# Designing a nanobody against a Bordetella copper-binding protein

The starting design is a nanobody that sits across several strands and neighbouring loops of its target, a copper-binding protein from Bordetella. Every complex described here is a computer model, so the binding outcomes are predictions too, with nothing measured.

Target sequence: MKGIGKLARQTIAAASLIGATGLVSSAPAMADESKASSNATTSSARDATATASGEVRRVDKTAGKVALKHGEIAALELPAMTLVYLATPAMLVDIEPGDRVRFTAARRSGQYILLEIGK

Starting nanobody: QVQLAESGGGLVQPGGSLRLSCSASGGFFGFKSVGWYRQAPGKQRELVASILLDDWSITNYADSVKGRFTISRDNVEKRVYLEMNNLKPEDTAVYYCNAFRVVGSYWGQGTQVTVSS

Co-folded model of the target and the binder:
């Protein structure tokens, strides 16, 4: 029931016969989609933290809000998405839409907050 | 336990239109975003469009649907819609609604969209 984003890419593969390539050992990789999944284990904790990179989509410096478009952040159980993060106004002084940023975020009390953000 | 329900799928000819609808039991209170994903046979599930459920309502679209699909929300009816115009055979897939909360997300069972003459 999970594996939504991973789709069991295992695709095992059915090596199709007529396959012109016939020799495929595809990406082996079943990449062990499982393997990637065990990487950041803090997922259930309400206070999980992680550092990631993203693009600023919108910012309200006075209210201390910034929308960040980012890839998967496994430690926070976030898929690739755009999400609004809370920050102090001081953190956002030099942040503008379109900026690429690196940020540290924590999940707390039903909110996603920034502990750090910079270009 | 939140249950999502999709509707609006069906068979349509190329160039046609459909509107998908997603609802959540109890509404979308507390959710941060809703997205539509699709999965065609033999392919990975991919994001089609998403919308934030706050006052900013920022939307995102996959390049392949930009300009043809529109995601929107209706707070009165507590639904999220995907309007699909100028449909093409490559849009054929099962479409899933996903709603994201603080921890984890919820998926609907999917609705089939088939674009074929």
């Amino acid at each position: 029931m999970k594996g939504i984003g991973k789709l069991a890419r295992q695709t095992i593969a059915a090596a199709s016969l007529i396959g012109a390539t016939g020799l495929v050992s595809s990406a082996p990789a079943m990449a062990d989609e499982s393997k990637a999944s065990s990487n950041a284990t803090t997922s259930s904790a309400r206070d999980a933290t992680a550092t990631a990179s993203g693009e600023v989509r919108r910012v309200d410096k006075t209210a201390g809000k910034v929308a960040l478009k980012h890839g998967e952040i496994a430690a926070l159980e976030l898929p690739a998405m755009t999400l609004v993060y809370l920050a102090t106004p001081a953190m956002l002084v030099d942040i503008e839409p379109g900026d690429r940023v690196r940020f540290t975020a924590a999940r707390r009390s039903g909110q996603y907050i920034l502990l750090e953000i910079g270009k | 336990q939140v249950q999502l329900a999709e509707s609006g799928g069906g068979l349509v000819q190329p160039g046609g239109s459909l509107r998908l609808s997603c609802s959540a039991s109890g509404g979308f209170f507390g959710f941060k975003s809703v997205g539509w994903y699709r999965q065609a046979p033999g392919k990975q599930r991919e994001l089609v469009a998403s919308i934030l459920l706050d006052d900013w309502s920022i939307t995102n679209y996959a390049d392949s649907v930009k300009g043809r699909f529109t995601i929107s929300r209706d707070n009165v009816e507590k639904r999220v819609y995907l309007e699909m115009n100028n449909l093409k055979p490559e849009d054929t897939a099962v479409y899933y609604c996903n709603a994201f909360r603080v921890v984890g997300s919820y998926w609907g069972q999917g609705t089939q969209v088939t674009v074929s003459s």

Residues are numbered sequentially along each chain, without an antibody numbering scheme.

In CDR2, the binder's Trp56 lies against the target's Arg58, Val59, Asp60, Lys65, Val66, Ala67 and Val84, while the binder's Asp55 forms a salt bridge with that lysine. The binder's Leu52, Ile58 and Asn60 meet the target around Thr82 and Arg57. In CDR1, Lys32 reaches the target's Leu83 and Gly110. In CDR3, Phe100 rests on the target's Leu78, Pro79, Met81 and Tyr112, with the binder's Val102 and Val103 beside the target's Arg107.

## 1. W56D

Is W56D bad news for binding? Yes, it is predicted to weaken it. The binder's Trp56 covers the target's strands from Arg58 to Asp60 and Lys65 to Ala67, and with aspartate the mutant finds no reliable placement. A small, charged side chain probably cannot replace that broad ring.

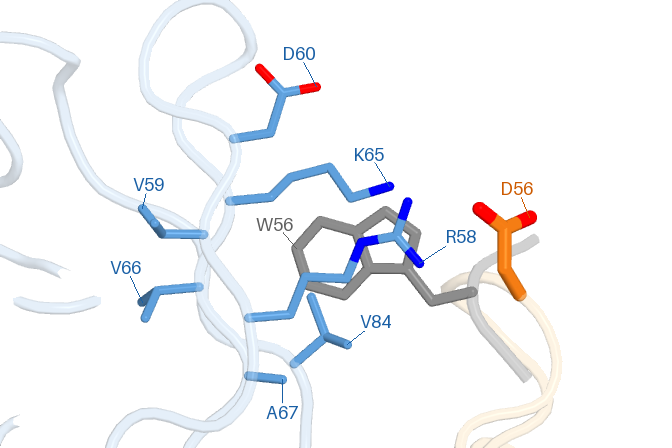
W56D is overlaid on the earlier pose, with the old side chain gray, the new one orange and target residues, including Arg58, Lys65 and Val84, blue. Dashes in these pictures mark polar contacts in a single prediction; the discussion ignores those that don't recur across predictions.

## 2. D54Q and V102T

Is the mutant with D54Q and V102T likely to gain or lose affinity? It is predicted to gain, and becomes the best design so far. The binder's Gln54, like the aspartate, only grazes the target's Val84. Thr102 keeps valine's backbone hydrogen bond to the target's Tyr112 but gives up contact with Arg107 and Gly110.

The binder shifts: Phe100 leaves the target's Pro79, while framework residues Tyr37 and Leu47 engage Pro79 and Ala80. This new seating may explain the gain, though neither edit can be credited alone.

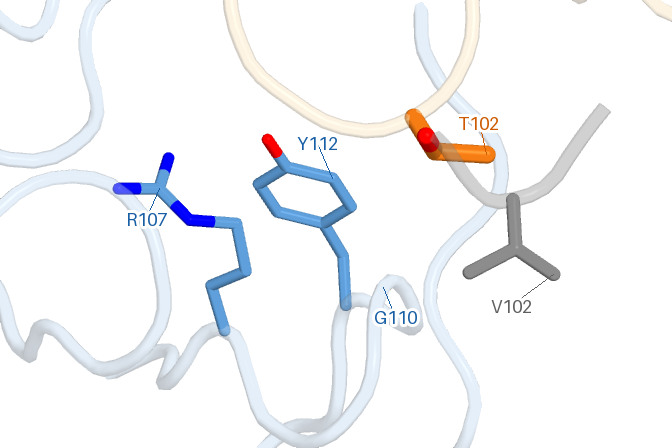
V102T is shown with the target's Arg107, Gly110 and Tyr112.

## 3. V103G

Does binding go down after V103G? Yes, in the prediction it does. The binder's Val103 leans on the target's Arg107, whereas glycine only skims Glu77 and Tyr112. The binder's Thr102 picks up other contacts but loses its backbone bond to the target's Tyr112. Glycine probably costs both side-chain contact and loop stiffness.

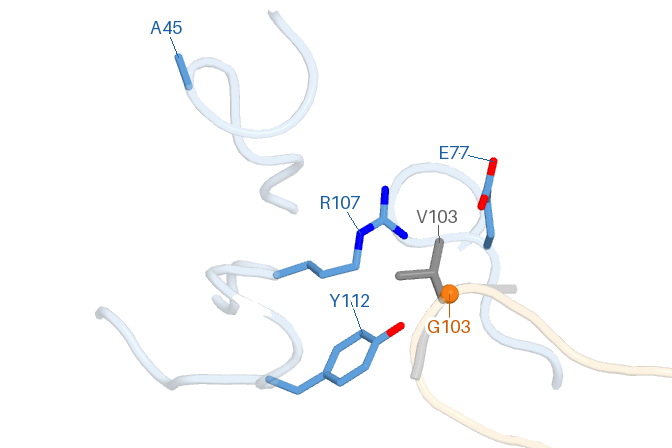
V103G is shown with the target's Ala45, Glu77, Arg107 and Tyr112.

## 4. K32T

Should K32T go into an affinity-maturation round? No, it is expected to undermine binding. Lysine's long carbon chain lies along the target's Leu83, which the shorter threonine hardly reaches. The binder's Asp55 and Val103 also lose their hold on the target's Val84 and Arg107, respectively. Reach seems to be part of what lysine offers.

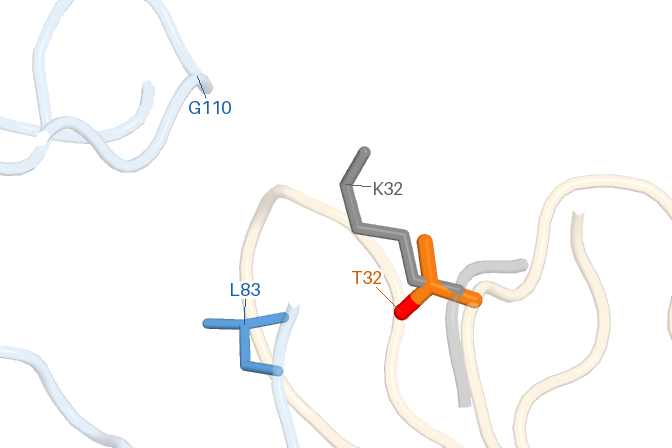
K32T is shown with the target's Leu83 and Gly110.

## 5. K32Y and S105N

Are K32Y and S105N together bad news? Yes, predicted binding falls sharply. The binder's Tyr32 keeps contact with the target's Leu83, adds Tyr112 and hydrogen-bonds to the Gly110 backbone. Asn105, like serine, only brushes the target's Pro79. But the binder moves, losing its framework packing against the target's Pro79 and Ala80, which may outweigh the local gains.

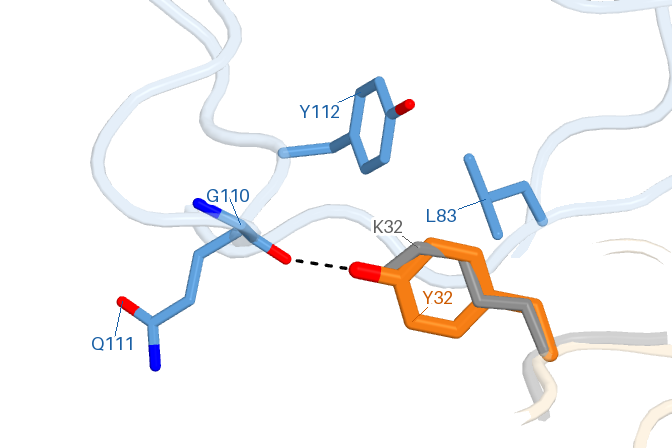
K32Y is shown with the target's Leu83, Gly110, Gln111 and Tyr112, the old binder overlaid on the new pose.

## 6. S105N

Does S105N alone gain or lose affinity? It is predicted to lose. Where serine makes little contact, asparagine presses against the target's Pro79 and hydrogen-bonds to the Glu77 backbone. The pose shifts and the binder's Asp55 leaves the target's Val84, but the contacts do not clearly explain the loss. The previous mutant fares worse still, suggesting that K32Y adds its own cost there.

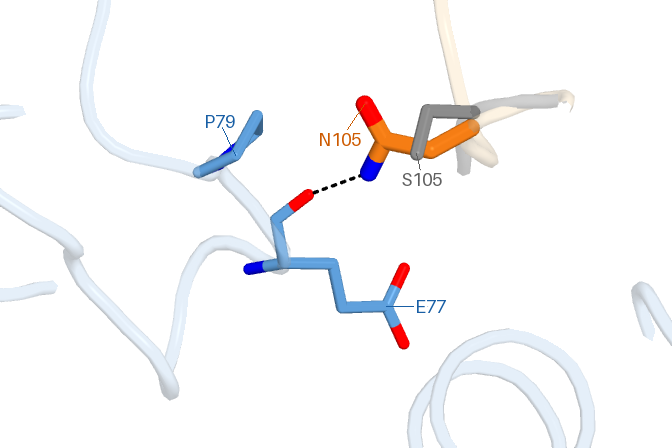
S105N is shown with the target's Glu77 and Pro79, the old binder overlaid on the new pose.

## 7. F100K

Does binding drop with F100K? Yes, the predicted drop is large. The binder's Phe100 nestles among the target's Leu78, Met81, Leu83 and Tyr112, and with lysine no dependable complex emerges. This hydrophobic cluster probably welcomes a flat, nonpolar ring and offers little to a charge.

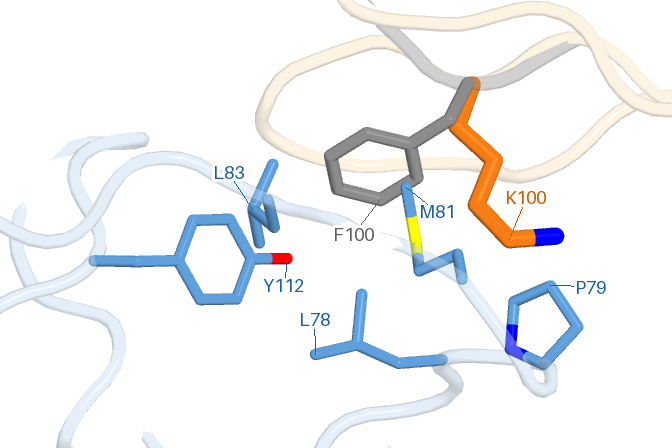
F100K is overlaid on the earlier pose beside the target's Leu78, Pro79, Met81, Leu83 and Tyr112.

## 8. S33N and T102P

Do S33N and T102P belong in a maturation round? They are optional: predicted binding is about level, and neither is kept from this mutant. The binder's Asn33 reaches further than serine, meeting the target's Met81 and hydrogen-bonding to the Thr82 backbone. Pro102 rests against the target's Tyr112, but threonine's backbone bond is gone and the pose shifts. A gain and a loss may be cancelling.

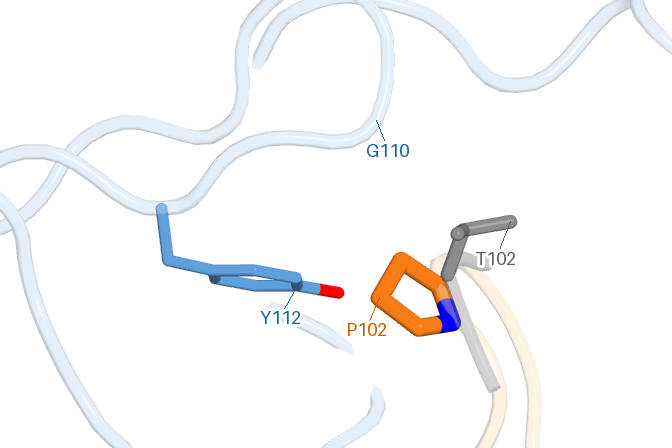
T102P is shown with the target's Gly110 and Tyr112, the old binder overlaid on the new pose.

## 9. W56Q and T59D

Do W56Q and T59D spell trouble? Yes, predicted binding is much weaker, and the mutant has no trustworthy placement. The binder's Thr59 only grazes the target's Arg57, whereas Trp56 covers a wide patch. Given W56D, losing the ring is the likelier cause, although T59D may contribute.

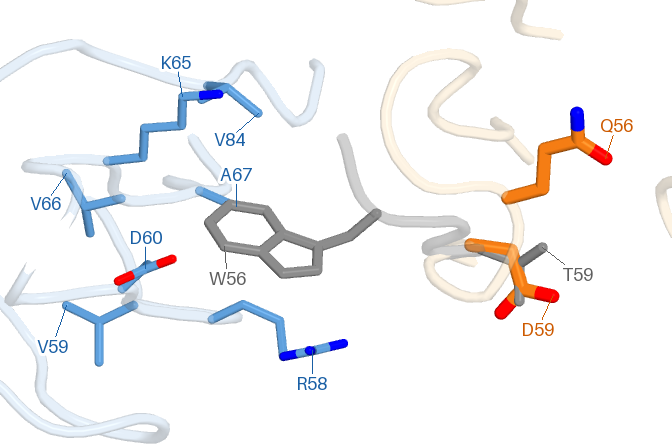
W56Q and T59D are overlaid on the earlier pose, with target residues including Arg58, Asp60, Lys65 and Val84.

## 10. T59Y

Is T59Y likely to raise or lower affinity? It is predicted to raise it greatly, and this mutant becomes the best design so far. Tyrosine, like threonine, makes only glancing contact with the target's Arg57. Elsewhere, the binder's Gln54 gains a hydrogen bond to the target's Val84 backbone, while the binder's Leu47 leaves Ala80. Tyrosine may steady CDR2 indirectly, but its own contacts do not explain so large a gain.

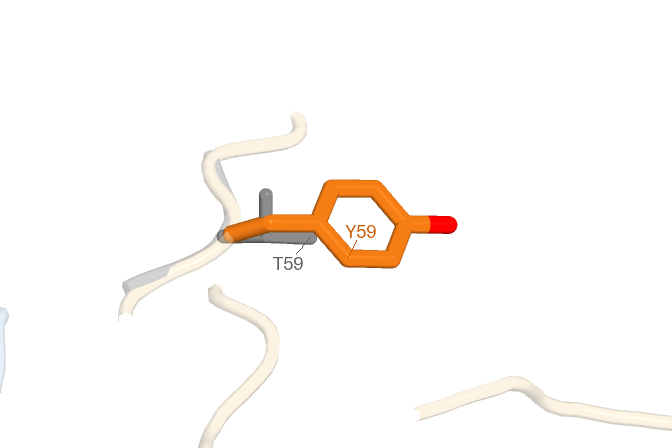
T59Y is shown with no target residue near enough to draw.

## 11. V103G

Does binding fall when V103G is made with Tyr59 in place? Yes, steeply in the prediction. Valine's contact with the target's Arg107 disappears, the binder shifts, and glycine merely brushes the target's Thr41. A similar result in two backgrounds supports keeping a side chain here.

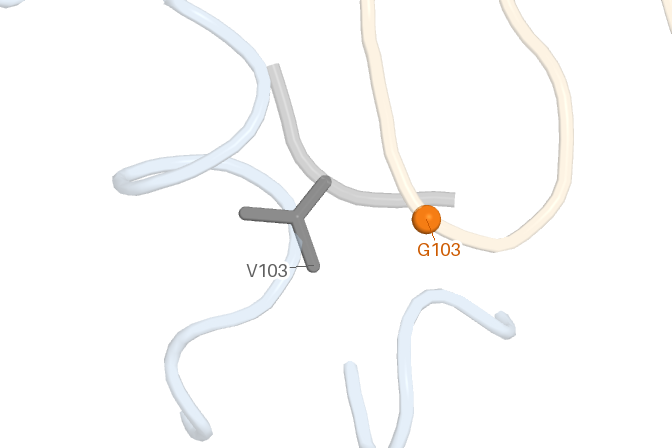
V103G is shown with the old binder overlaid on the new pose and no target residue near enough to draw.

## 12. K32L and Q54S

Are K32L and Q54S worth taking into maturation? No, they are expected to weaken binding badly. The binder's Leu32 still meets the target's Leu83, but Ser54 loses glutamine's packing and hydrogen bond at the target's Val84. The binder's Asp55 also sits less snugly against the target's Lys65, and new contacts at Pro79 and Ala80 do not compensate. Serine is probably too short, though losing lysine may matter too.

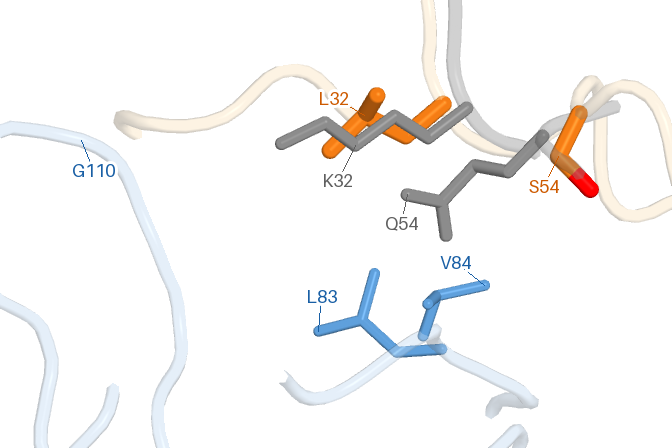
K32L and Q54S are shown with the target's Leu83, Val84 and Gly110.

## 13. D55E and Y59N

Is pairing D55E with Y59N bad news? Yes, modelled binding is far weaker. The binder's Glu55 keeps the salt bridge to the target's Lys65 but packs against Val84 instead. Asn59 stays as marginal to the target's Arg57 as tyrosine is. The binder's Leu52 and Ile58 lose contact with the target's Val84 and Arg58, respectively, suggesting a poorer CDR2 fit despite gains elsewhere. Either edit could be responsible.

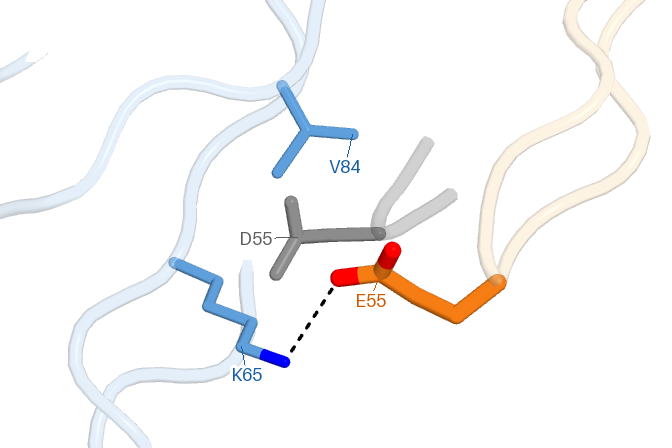
D55E is shown with the target's Lys65 and Val84, the old binder overlaid on the new pose.

## 14. L52T and Y59L

Do L52T and Y59L gain or lose affinity? They are predicted to lose a great deal. The binder's Leu52 spans the target's Thr82 and Val84, whereas threonine scarcely reaches Thr82. Leu59 adds a backbone hydrogen bond to the target's Arg57, but the pose shifts and the binder's Gln54 lets go of Val84. Lost hydrophobic bulk and the missing tyrosine are both plausible causes.

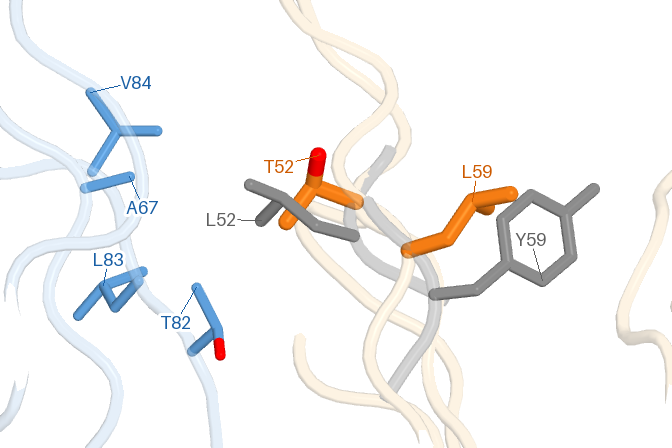
L52T and Y59L are shown with the target's Ala67, Thr82, Leu83 and Val84.

## 15. Q54S and D55E

Does binding decline after Q54S and D55E? Yes, a decline is predicted. The binder's Ser54 again loses the hydrogen bond to the target's Val84, and Glu55 keeps the salt bridge to the target's Lys65 without aspartate's close packing. Side-chain length seems to matter, though the two effects cannot be separated. The drop is smaller than with D55E and Y59N, hinting that Tyr59 is valuable.

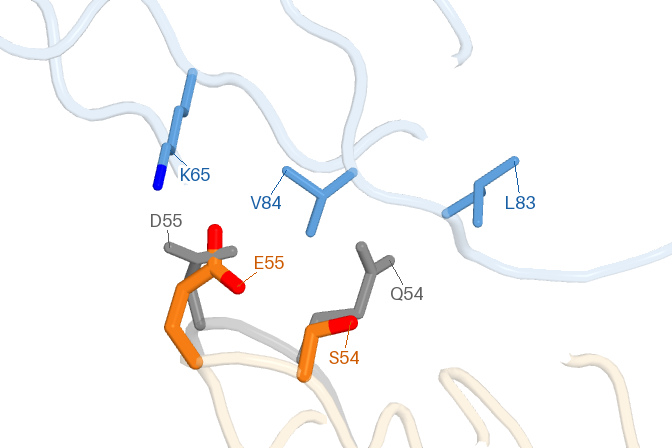
D55E and Q54S are shown with the target's Lys65, Leu83 and Val84.

## 16. S33L and I58F

Should S33L and I58F enter a maturation round? No, predicted binding is far poorer, with no convincing complex. The binder's Ser33 sits lightly by the target's Met81 and Thr82, while its Ile58 fits against the target's Arg57 and Arg58. Both edits add bulk, so either might crowd the interface.

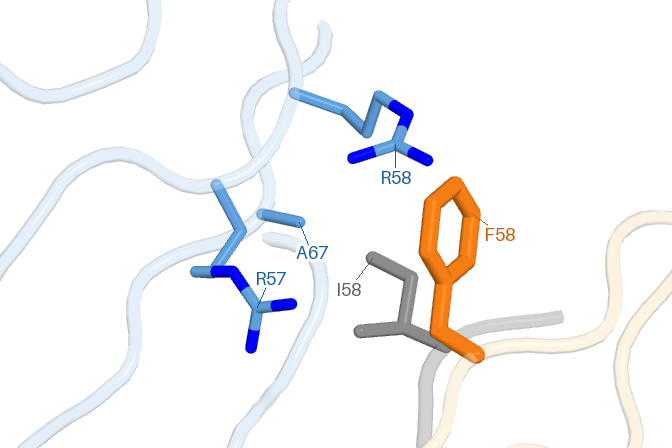
I58F is overlaid on the earlier pose beside the target's Arg57, Arg58 and Ala67.

## 17. S33N and G104E

Are S33N and G104E bad news? No, predicted binding improves, and this mutant becomes the best design so far. The binder's Asn33 again meets the target's Met81 and hydrogen-bonds to the Thr82 backbone. Glu104 has no lasting target contact, where glycine brushes the target's Glu77, but the binder's Val103 now reaches the target's Tyr112. Asparagine offers the more direct explanation, although glutamate could help by shaping CDR3.

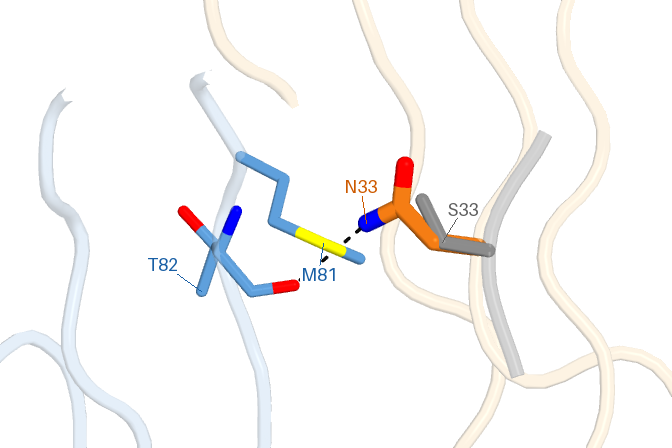
S33N is shown with the target's Met81 and Thr82.

## 18. N33L

Is N33L likely to strengthen or weaken binding? It is predicted to weaken it severely, and the mutant has no credible placement. Leucine is close to asparagine in size, but its side chain cannot hydrogen-bond to the target's Thr82 backbone. Since serine is tolerated and both leucine mutants fare badly, this position appears to prefer a compact polar group.

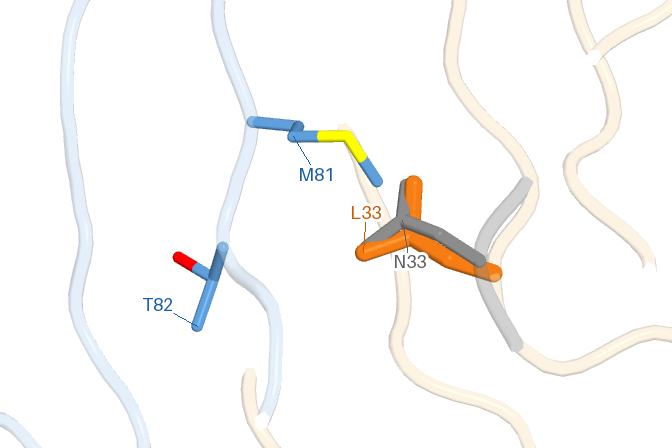
N33L is overlaid on the earlier pose beside the target's Met81 and Thr82.

## 19. D55E and Y59R

Does binding go down with D55E and Y59R? Yes, by a wide predicted margin. The binder's Glu55 holds the salt bridge to the target's Lys65 but loses the packing, and Arg59 gains a backbone bond to the target's Arg57. Meanwhile, the binder's Leu52 leaves the target's Val84, and its Val103 leaves Gly110 and Tyr112. Every mutant that replaces Tyr59 fares much worse, though each also carries another edit.

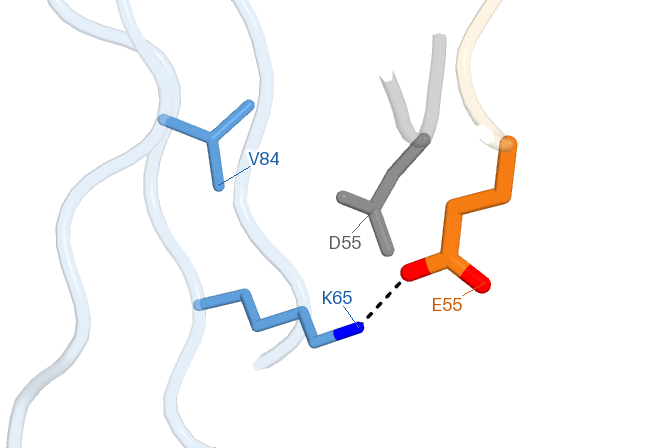
D55E is shown with the target's Lys65 and Val84.

## What this target wants from a binder

The best design overall is mutant 17, which carries S33N, D54Q, T59Y, V102T and G104E. It has a confidently modelled interface and is predicted to bind far better than the starting design.

Final nanobody: QVQLAESGGGLVQPGGSLRLSCSASGGFFGFKNVGWYRQAPGKQRELVASILLQDWSIYNYADSVKGRFTISRDNVEKRVYLEMNNLKPEDTAVYYCNAFRTVESYWGQGTQVTVSS

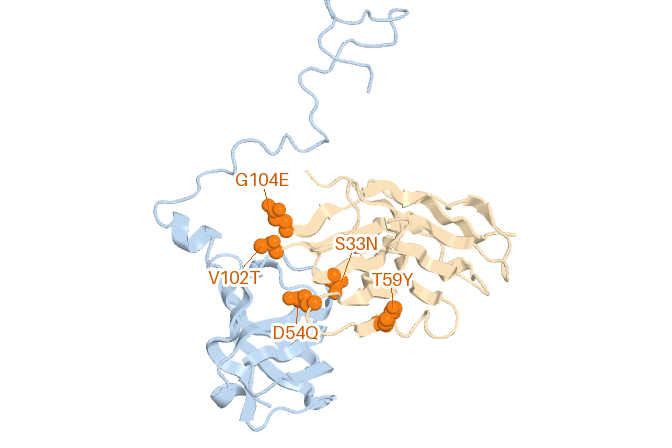
The final complex has the target in pale blue, the binder in pale orange and side chains that differ from the start as orange spheres.

The predictions favor two aromatic anchors on the binder: Trp56 over the target's strands around Arg58 and Lys65, and Phe100 in the target's cluster of Leu78, Met81, Leu83 and Tyr112. Nonpolar support comes from the binder's Leu52, Ile58 and Val103, with framework residues Tyr37, Leu47 and Trp107 against the target's Pro79 and Ala80.

Around these, the models favor polar side chains of suitable reach. The binder's Asn33 and Gln54 bond to the target's backbone at Thr82 and Val84, respectively. Its Asp55 pairs with the target's Lys65, its Asn60 bonds to Arg57 and Thr82, and its Lys32 lies along Leu83. Tyrosine at binder position 59 gives the clearest single gain despite little direct contact.

The predictions argue against charged or polar replacements for the anchors, and against leucine at binder position 33, threonine at 32, glycine at 103 and asparagine at 105. Shortening the binder's Leu52 or Gln54 and lengthening its Asp55 also look unfavorable, though only tried alongside other edits. A new local contact is no guarantee of better predicted binding, so judge each edit by how the whole binder sits.